# Designing a minibinder for a pleckstrin homology domain

A binder at this site must satisfy a chemically mixed surface, where charged side chains, exposed backbone and nonpolar groups lie close together. Covering nonpolar groups is generally favorable, but polar groups that lose their water need new partners. The target is the PH domain of mouse FERM, ARHGEF and pleckstrin domain-containing protein 1.

Target sequence: EFIRLGSLSKLSGKGLQQRMFFLFNDVLLYTSRGLTASNQFKVHGQLPLYGMTIEESEEEWGVPHCLTLRGQRQSIIVAASSRSEMEKWMEDIQMAID

Starting minibinder, 93 residues: GPVRFRARDSRGNVWTVYSNGSPEEARRMARIALDVLPRLRLPRPYKVDASKYGLREIYILHLEDSRGNEHLFVDVVDRNGNEYDALLILERQ

In silico complex, binder last:
Amino acid sequence: EFIRLGSLSKLSGKGLQQRMFFLFNDVLLYTSRGLTASNQFKVHGQLPLYGMTIEESEEEWGVPHCLTLRGQRQSIIVAASSRSEMEKWMEDIQMAID
Amino acid sequence: GPVRFRARDSRGNVWTVYSNGSPEEARRMARIALDVLPRLRLPRPYKVDASKYGLREIYILHLEDSRGNEHLFVDVVDRNGNEYDALLILERQ
Repeated sequence: EFIRLGSLSKLSGKGLQQRMFFLFNDVLLYTSRGLTASNQFKVHGQLPLYGMTIEESEEEWGVPHCLTLRGQRQSIIVAASSRSEMEKWMEDIQMAID
Repeated sequence: GPVRFRARDSRGNVWTVYSNGSPEEARRMARIALDVLPRLRLPRPYKVDASKYGLREIYILHLEDSRGNEHLFVDVVDRNGNEYDALLILERQ
């Protein structure tokens, strides 16, 4: 069940890179920026929601509106464009986990 | 799918590796990152000479969190343009 689509910056080897995120009831997917030549998103990664925790981590990394999404087999650090956006992502992800 | 495993650096320190690549790709990224680690001096993206590894692009970012835990963020583009990433987290102990 699809819940939310939006853009978040993901901390990577190149620093913060904007990615598209798709929230479903059981998984969070992220893709490359924008569509492929065939108008399809290419999935770069996925985090199963089972056992995931969400923490505000601005103090940890010095990145505004920053969240650490810690899963069973994968962890990522992302930042929203605003505190409002961060809070909406936290709420939606937490509800999907519950 | 996502993979998680442990790797050891040359001094015996253990790192937990997370990656969106295949097991082989993830192990390769971890090996590259740990081989390059002694040259990582600043907390900003470091471009590795990707041709030495048959790759198109390699960037590594080495950061410490507020508790002193070391993280290595690895981004790779292969010769076909496929992107892979890995995150290595140093285990305490």

Every structure and every effect on binding described here is computed, not measured. Each step makes one replacement in the working design, meaning the best design so far, and is judged against it. A replacement carries forward only where stated.

## Binder loops and strand 3

Q: In step 1, Asn20 in a binder loop hydrogen-bonds to the backbone of target His44. What does Asn20 to Arg do?

A: It is expected to reduce affinity. Arg20 keeps the hydrogen bond and also rests against target His44 and Gly45. A long, positive side chain may cost more to accommodate here than those contacts repay.

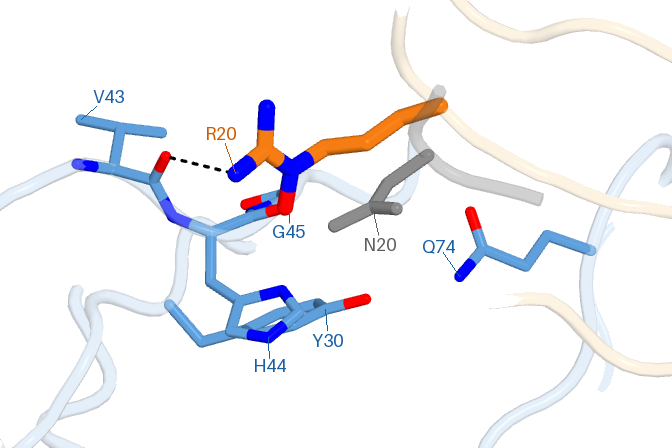
Asn20 to Arg near target Tyr30, His44, Gly45 and Gln74, with the old side chain gray, the new one orange and target residues blue. Only one of the repeated predictions is pictured each time, with dashes for its possible hydrogen bonds; the description keeps to bonds found in a majority of the models.

Q: Binder Arg67, also in a loop, forms a salt bridge with target Glu60. How does step 2, Arg67 to Lys, fare?

A: The replacement is predicted to be neutral. Lys67 has no lasting contact with the target, which suggests that the bridge contributes little, as is common where water competes for the charges.

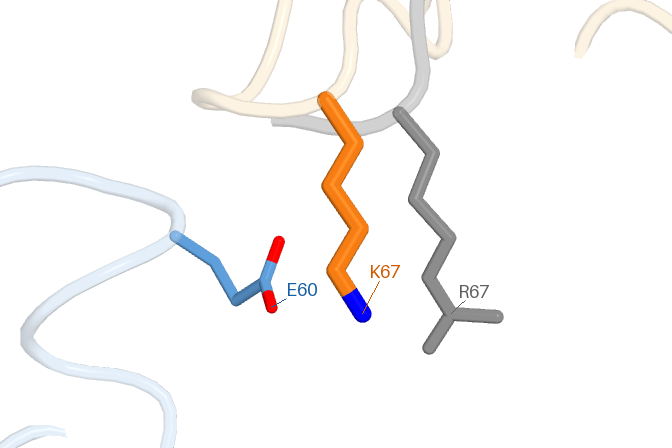
Arg67 to Lys, shown with target Glu60.

Q: Step 3 changes Glu57 to Gln on binder strand 3, where the glutamate makes a salt bridge with target Lys14. What follows?

A: Predicted binding is about the same. Gln57 hydrogen-bonds to Lys14, perhaps standing in for the charge pair. Binder Asp75 also gains contact with Lys14 while losing its hydrogen bond to the backbone of target Gly13.

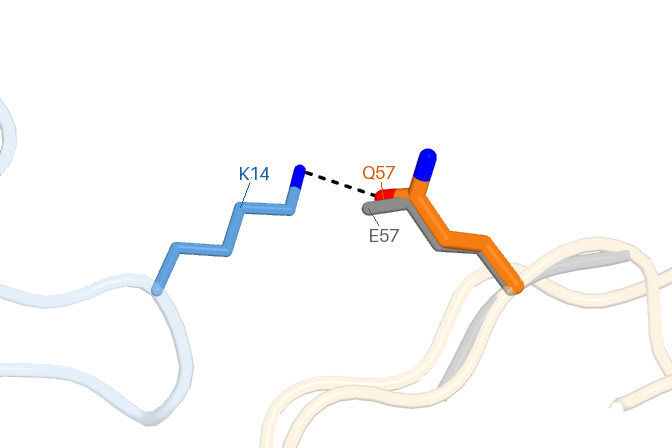
Glu57 to Gln beside target Lys14.

Q: Further along strand 3, binder Asp65 lies against target Trp61 and near the like charge of target Glu60. What happens in step 4, Asp65 to Val?

A: The variant is expected to be a weaker binder. It cannot be placed reliably on the target, so there are no new contacts to interpret. Removing an apparent repulsion evidently does not guarantee a gain.

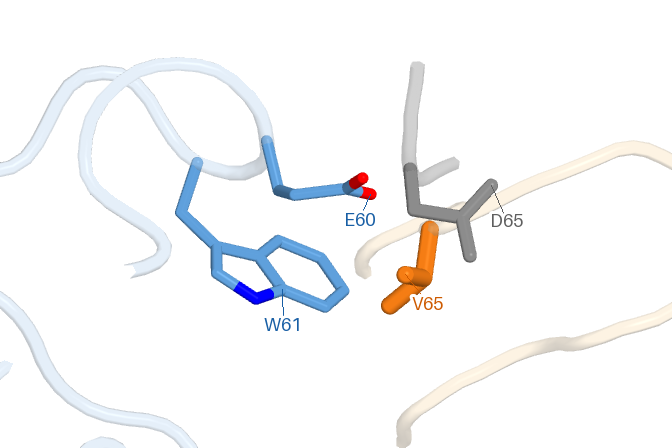
Asp65 to Val, overlaid on the working design's pose, with target Glu60 and Trp61.

## Binder helix 1 and strands 4 and 5

Q: Binder Glu24, in helix 1, has no persistent partner on the target. What is the effect of step 5, Glu24 to Asp?

A: The two designs are about level by the score. Asp24 likewise stays clear of the target, which probably explains the tolerance. Elsewhere, the backbone of binder Pro2 hydrogen-bonds to target Arg73 and binder Glu83 meets target Ser32, without evident benefit.

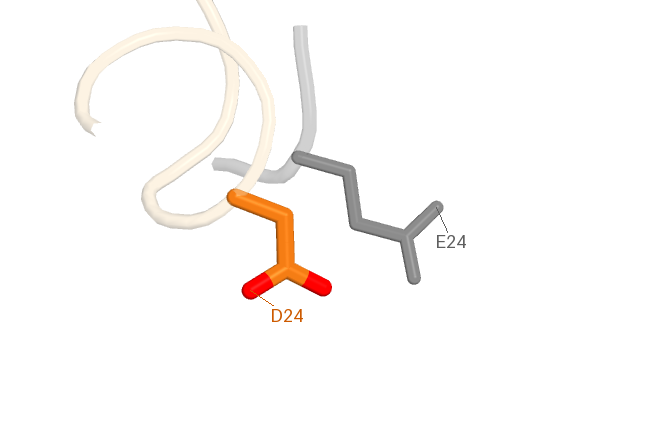
Glu24 to Asp, with no target residue near enough to draw.

Q: On strand 4, binder Asp75 sits against target Gly13 and hydrogen-bonds to its backbone. How does step 6, Asp75 to Asn, turn out?

A: It is predicted to boost binding, and Asn75 enters the working design. The amide contacts target Gly13 and Lys14 without that hydrogen bond, while binder Phe73 gains contact with target Trp61. A neutral amide is plausibly easier than a carboxylate to shield from water against this target loop.

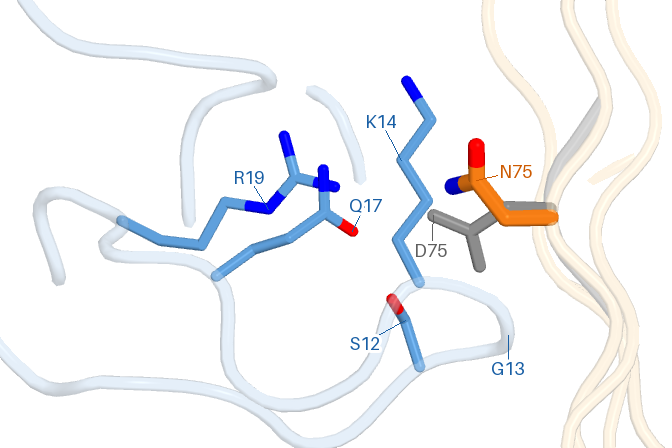
Asp75 to Asn among target Ser12, Gly13, Lys14, Gln17 and Arg19.

Q: Step 7 changes Leu87 to Arg on binder strand 5, where the leucine only grazes target Ser75. What is the result?

A: The replacement is expected to enhance affinity and is kept. Arg87 hydrogen-bonds to Ser75, suggesting that a long donor suits this polar spot. Binder Asn75 also gains a hydrogen bond to target Gln17, although binder Tyr18 loses contact with target Arg73.

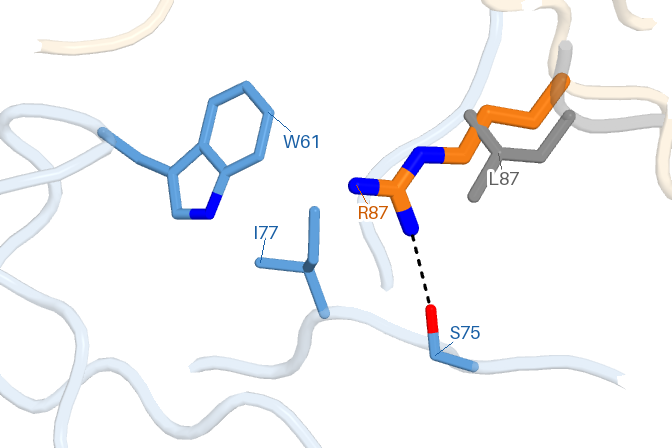
Leu87 to Arg near target Trp61, Ser75 and Ile77.

Q: Binder Asn75 now touches target Gly13 and Lys14 and hydrogen-bonds to Gln17. What does step 8, Asn75 to Leu, do?

A: It is predicted to be strongly deleterious, and no dependable binding pose emerges. Leucine is close to asparagine in size, but its side chain cannot hydrogen-bond, so the position seems to need polarity as well as neutrality.

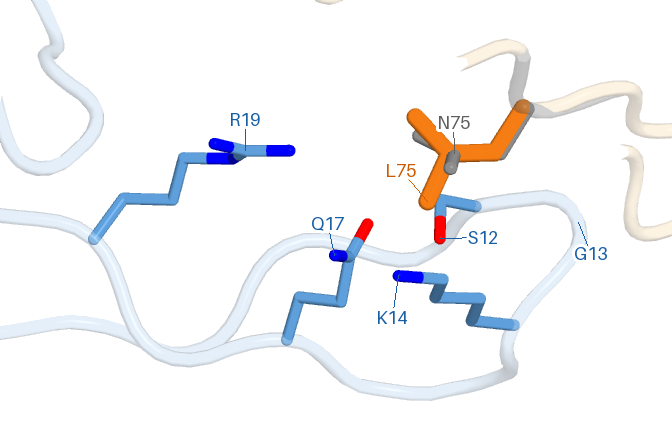
Asn75 to Leu, overlaid on the working design's pose, with target Gly13, Lys14 and Gln17.

## Around target Glu60, Arg73 and His44

Q: Binder Ser66, in a loop, rests on target Glu60, and their backbones share a hydrogen bond. How does step 9, Ser66 to Lys, compare?

A: Expected affinity is essentially unchanged. Lys66 keeps both interactions and also touches target Glu59, but forms no salt bridge. Merely placing a positive charge near these acids appears insufficient.

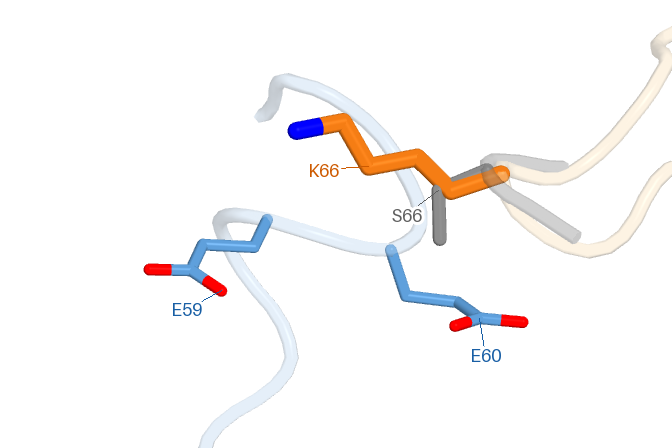
Ser66 to Lys beside target Glu59 and Glu60.

Q: Val3, on binder strand 1, has only glancing contact with target Arg73. What comes of step 10, Val3 to Ser?

A: The variant is inferior by the score. Ser3 brushes Arg73 just as lightly, so the contacts do not explain the result. One possibility is that valine, which favors strands, supports the binder's own fold.

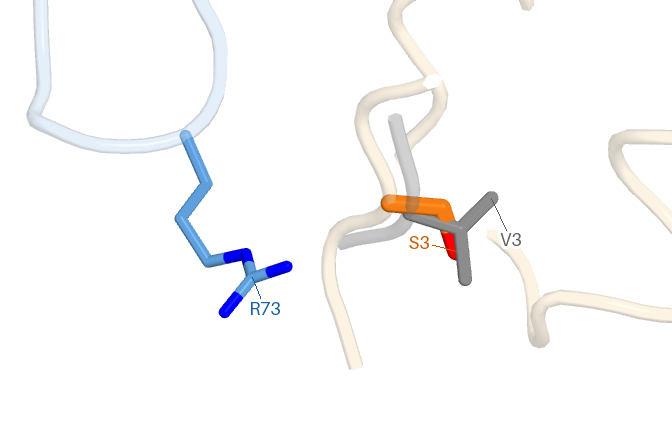
Val3 to Ser, shown with target Arg73.

Q: Step 11 changes binder Asn20 to Gln, where the asparagine still hydrogen-bonds to the backbone of target His44. What does the extra methylene do?

A: It is predicted to be beneficial, and Gln20 joins the working design. In place of the His44 bond, it lies against target Gly45 and hydrogen-bonds to target Gln74 and the Gln46 backbone. The backbone of binder Ser19 also bonds to Gln74, and binder Asp85 meets His44. Glutamine seems to offer useful reach without arginine's bulk and charge.

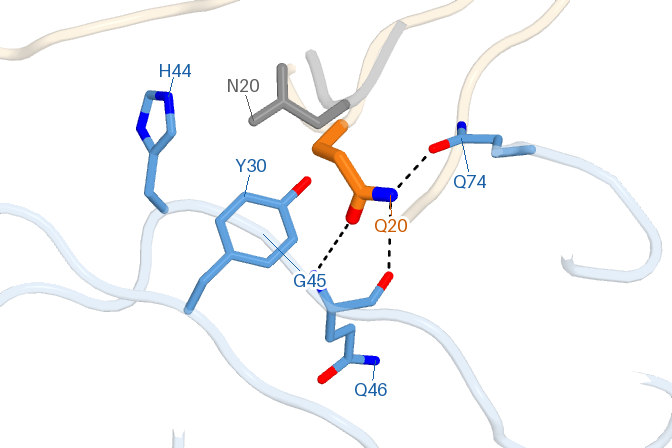
Asn20 to Gln among target His44, Gly45, Gln46 and Gln74.

Q: Binder Asp65 now touches both target Trp61 and the similarly charged Glu60. What happens in step 12, Asp65 to Asn?

A: The variant is expected to be a much weaker binder. Asn65 keeps both contacts and hydrogen-bonds to Glu60, and binder Ser66 regains a backbone bond to Glu60 that lapses in step 11. These local gains do not explain the outcome. The cost may lie further away, where binder Gln20 loses target Gly45 and Gln46, despite new contacts with Gln74 and Ser75, and binder Ser19 loses its bond to Gln74.

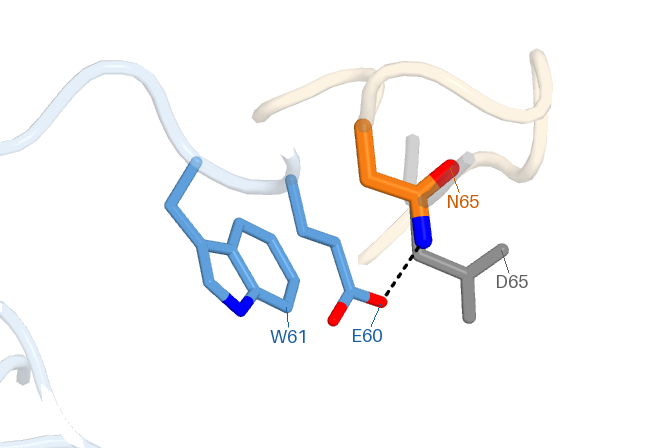
Asp65 to Asn beside target Glu60 and Trp61.

## The face of the binder's sheet

Q: Val77, on binder strand 4, rests against target Leu35. How does step 13, Val77 to Phe, fare?

A: The predicted effect is neutral. Phe77 leaves Leu35 and only skims target Gln17, while binder Ser66 gains hydrogen bonding to target Glu60. Either these changes offset each other or the Leu35 contact matters little.

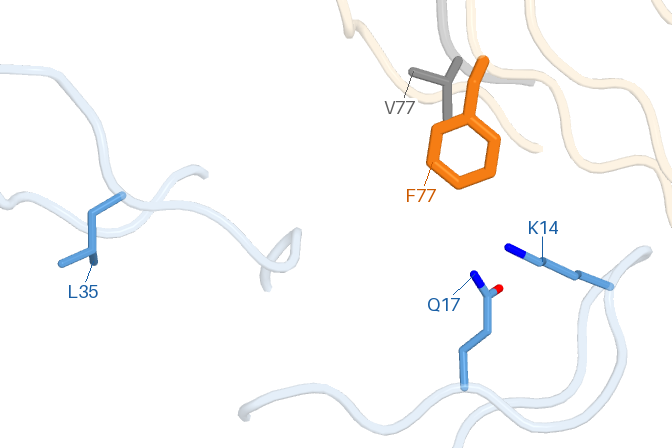
Val77 to Phe near target Lys14, Gln17 and Leu35.

Q: Binder Asn75 contacts target Gly13, Lys14 and Gln17. With Arg87 and Gln20 now in the binder, what does step 14, Asn75 to Asp, do?

A: The reversal is predicted to diminish binding sharply. Asp75 touches and hydrogen-bonds to target Ser12 and the Gly13 backbone, but gives up Lys14 and Gln17. Binder Ser19 and Gln20 lose the same contacts as in step 12. Together with steps 6 and 8, this points to a preference for an uncharged polar group.

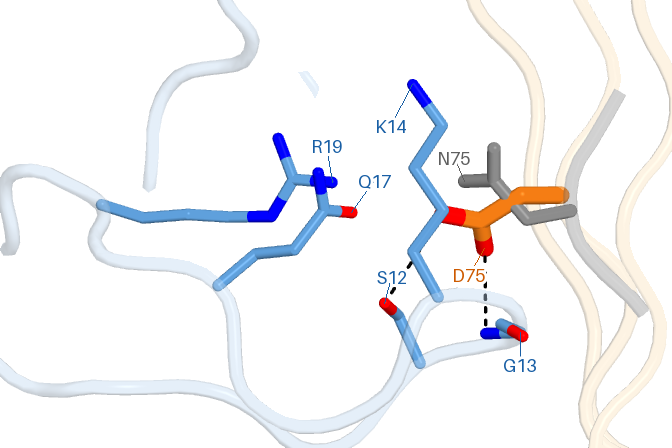
Asn75 to Asp among target Ser12, Gly13, Lys14 and Gln17.

Q: Step 15 changes Leu63 to Tyr on binder strand 3, where the leucine leans on target Trp61. What is the outcome?

A: By the score, the variant is far inferior. Tyr63 still touches Trp61, but the losses at binder Ser19 and Gln20 recur. The larger ring may alter how the whole binder sits.

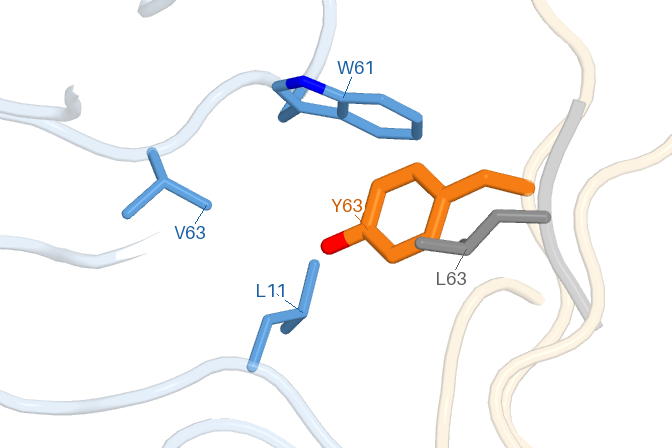
Leu63 to Tyr near target Leu11, Trp61 and Val63.

Q: Binder Phe73, on strand 4, contacts target Leu11, Ser12, Trp61 and Ile77. What follows from step 16, Phe73 to Lys?

A: It is expected to reduce affinity greatly. Lys73 retains only Leu11 and Ser12, and binder Tyr59 loses contact with target Gly13. A slim, charged chain probably cannot cover this largely nonpolar patch as the ring does.

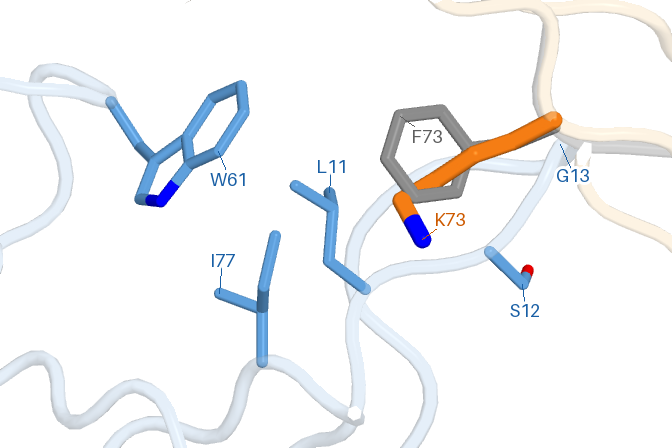
Phe73 to Lys among target Leu11, Ser12, Trp61 and Ile77.

## The binder loop facing target Gly45

Q: Binder Gln20 touches target Gly45 and hydrogen-bonds to Gln74 and the Gln46 backbone. How does step 17, Gln20 to Pro, turn out?

A: This replacement is predicted to be deleterious. Pro20 makes only faint contact with target Tyr30, His44, Gly45 and Gln74, and binder Ser19 loses its bond to Gln74. Proline cannot donate hydrogen bonds and restricts the backbone, and either property could be responsible.

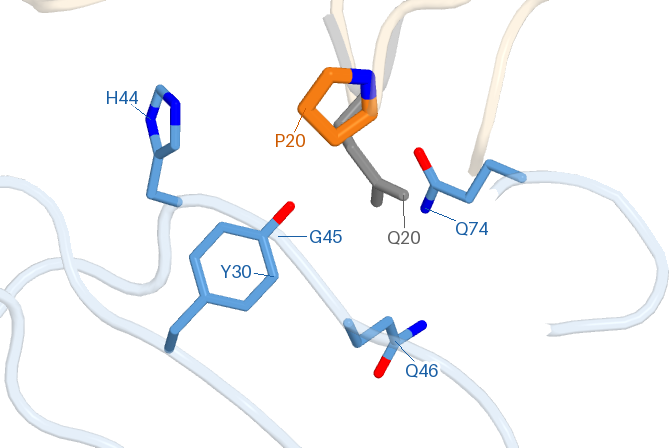
Gln20 to Pro near target Tyr30, His44, Gly45, Gln46 and Gln74.

## The whole interface

The best design overall combines Asp75 to Asn, Leu87 to Arg and Asn20 to Gln. It is expected to be a much stronger binder than the starting design, and its interface is modelled with confidence.

Final sequence: GPVRFRARDSRGNVWTVYSQGSPEEARRMARIALDVLPRLRLPRPYKVDASKYGLREIYILHLEDSRGNEHLFVNVVDRNGNEYDARLILERQ

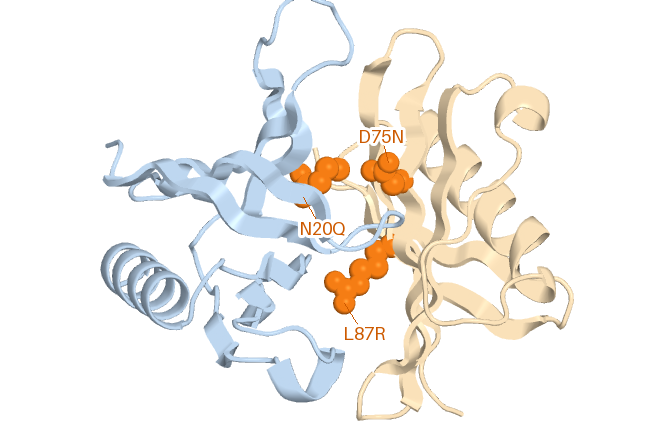
The final complex, with the target pale blue, the binder pale orange and side chains that differ from the start as orange spheres.

The predictions favor a nonpolar center, with binder Phe73 covering target Leu11, Trp61 and Ile77, and the more compact binder Leu63 beside Trp61. Around it they favor well-placed hydrogen-bonding groups on the binder: neutral Asn75 by target Gly13, Lys14 and Gln17, the longer amide of Gln20 reaching target Gln46 and Gln74, and Arg87 bonding to the backbone of target Ser75. Binder Glu83 and Asp85 pair with target Arg19, and Asp85 also with Lys10, though no step tests their importance.

The predictions disfavor lysine at binder position 73, tyrosine at 63, leucine or aspartate at 75, and arginine or proline at 20. They also favor keeping binder Val3 and Asp65, although the local contacts offer little reason for either. The salt bridges from binder positions 57 and 67 each appear dispensable, so at those spots a charge pair seems to count for less than packing and amide placement do elsewhere.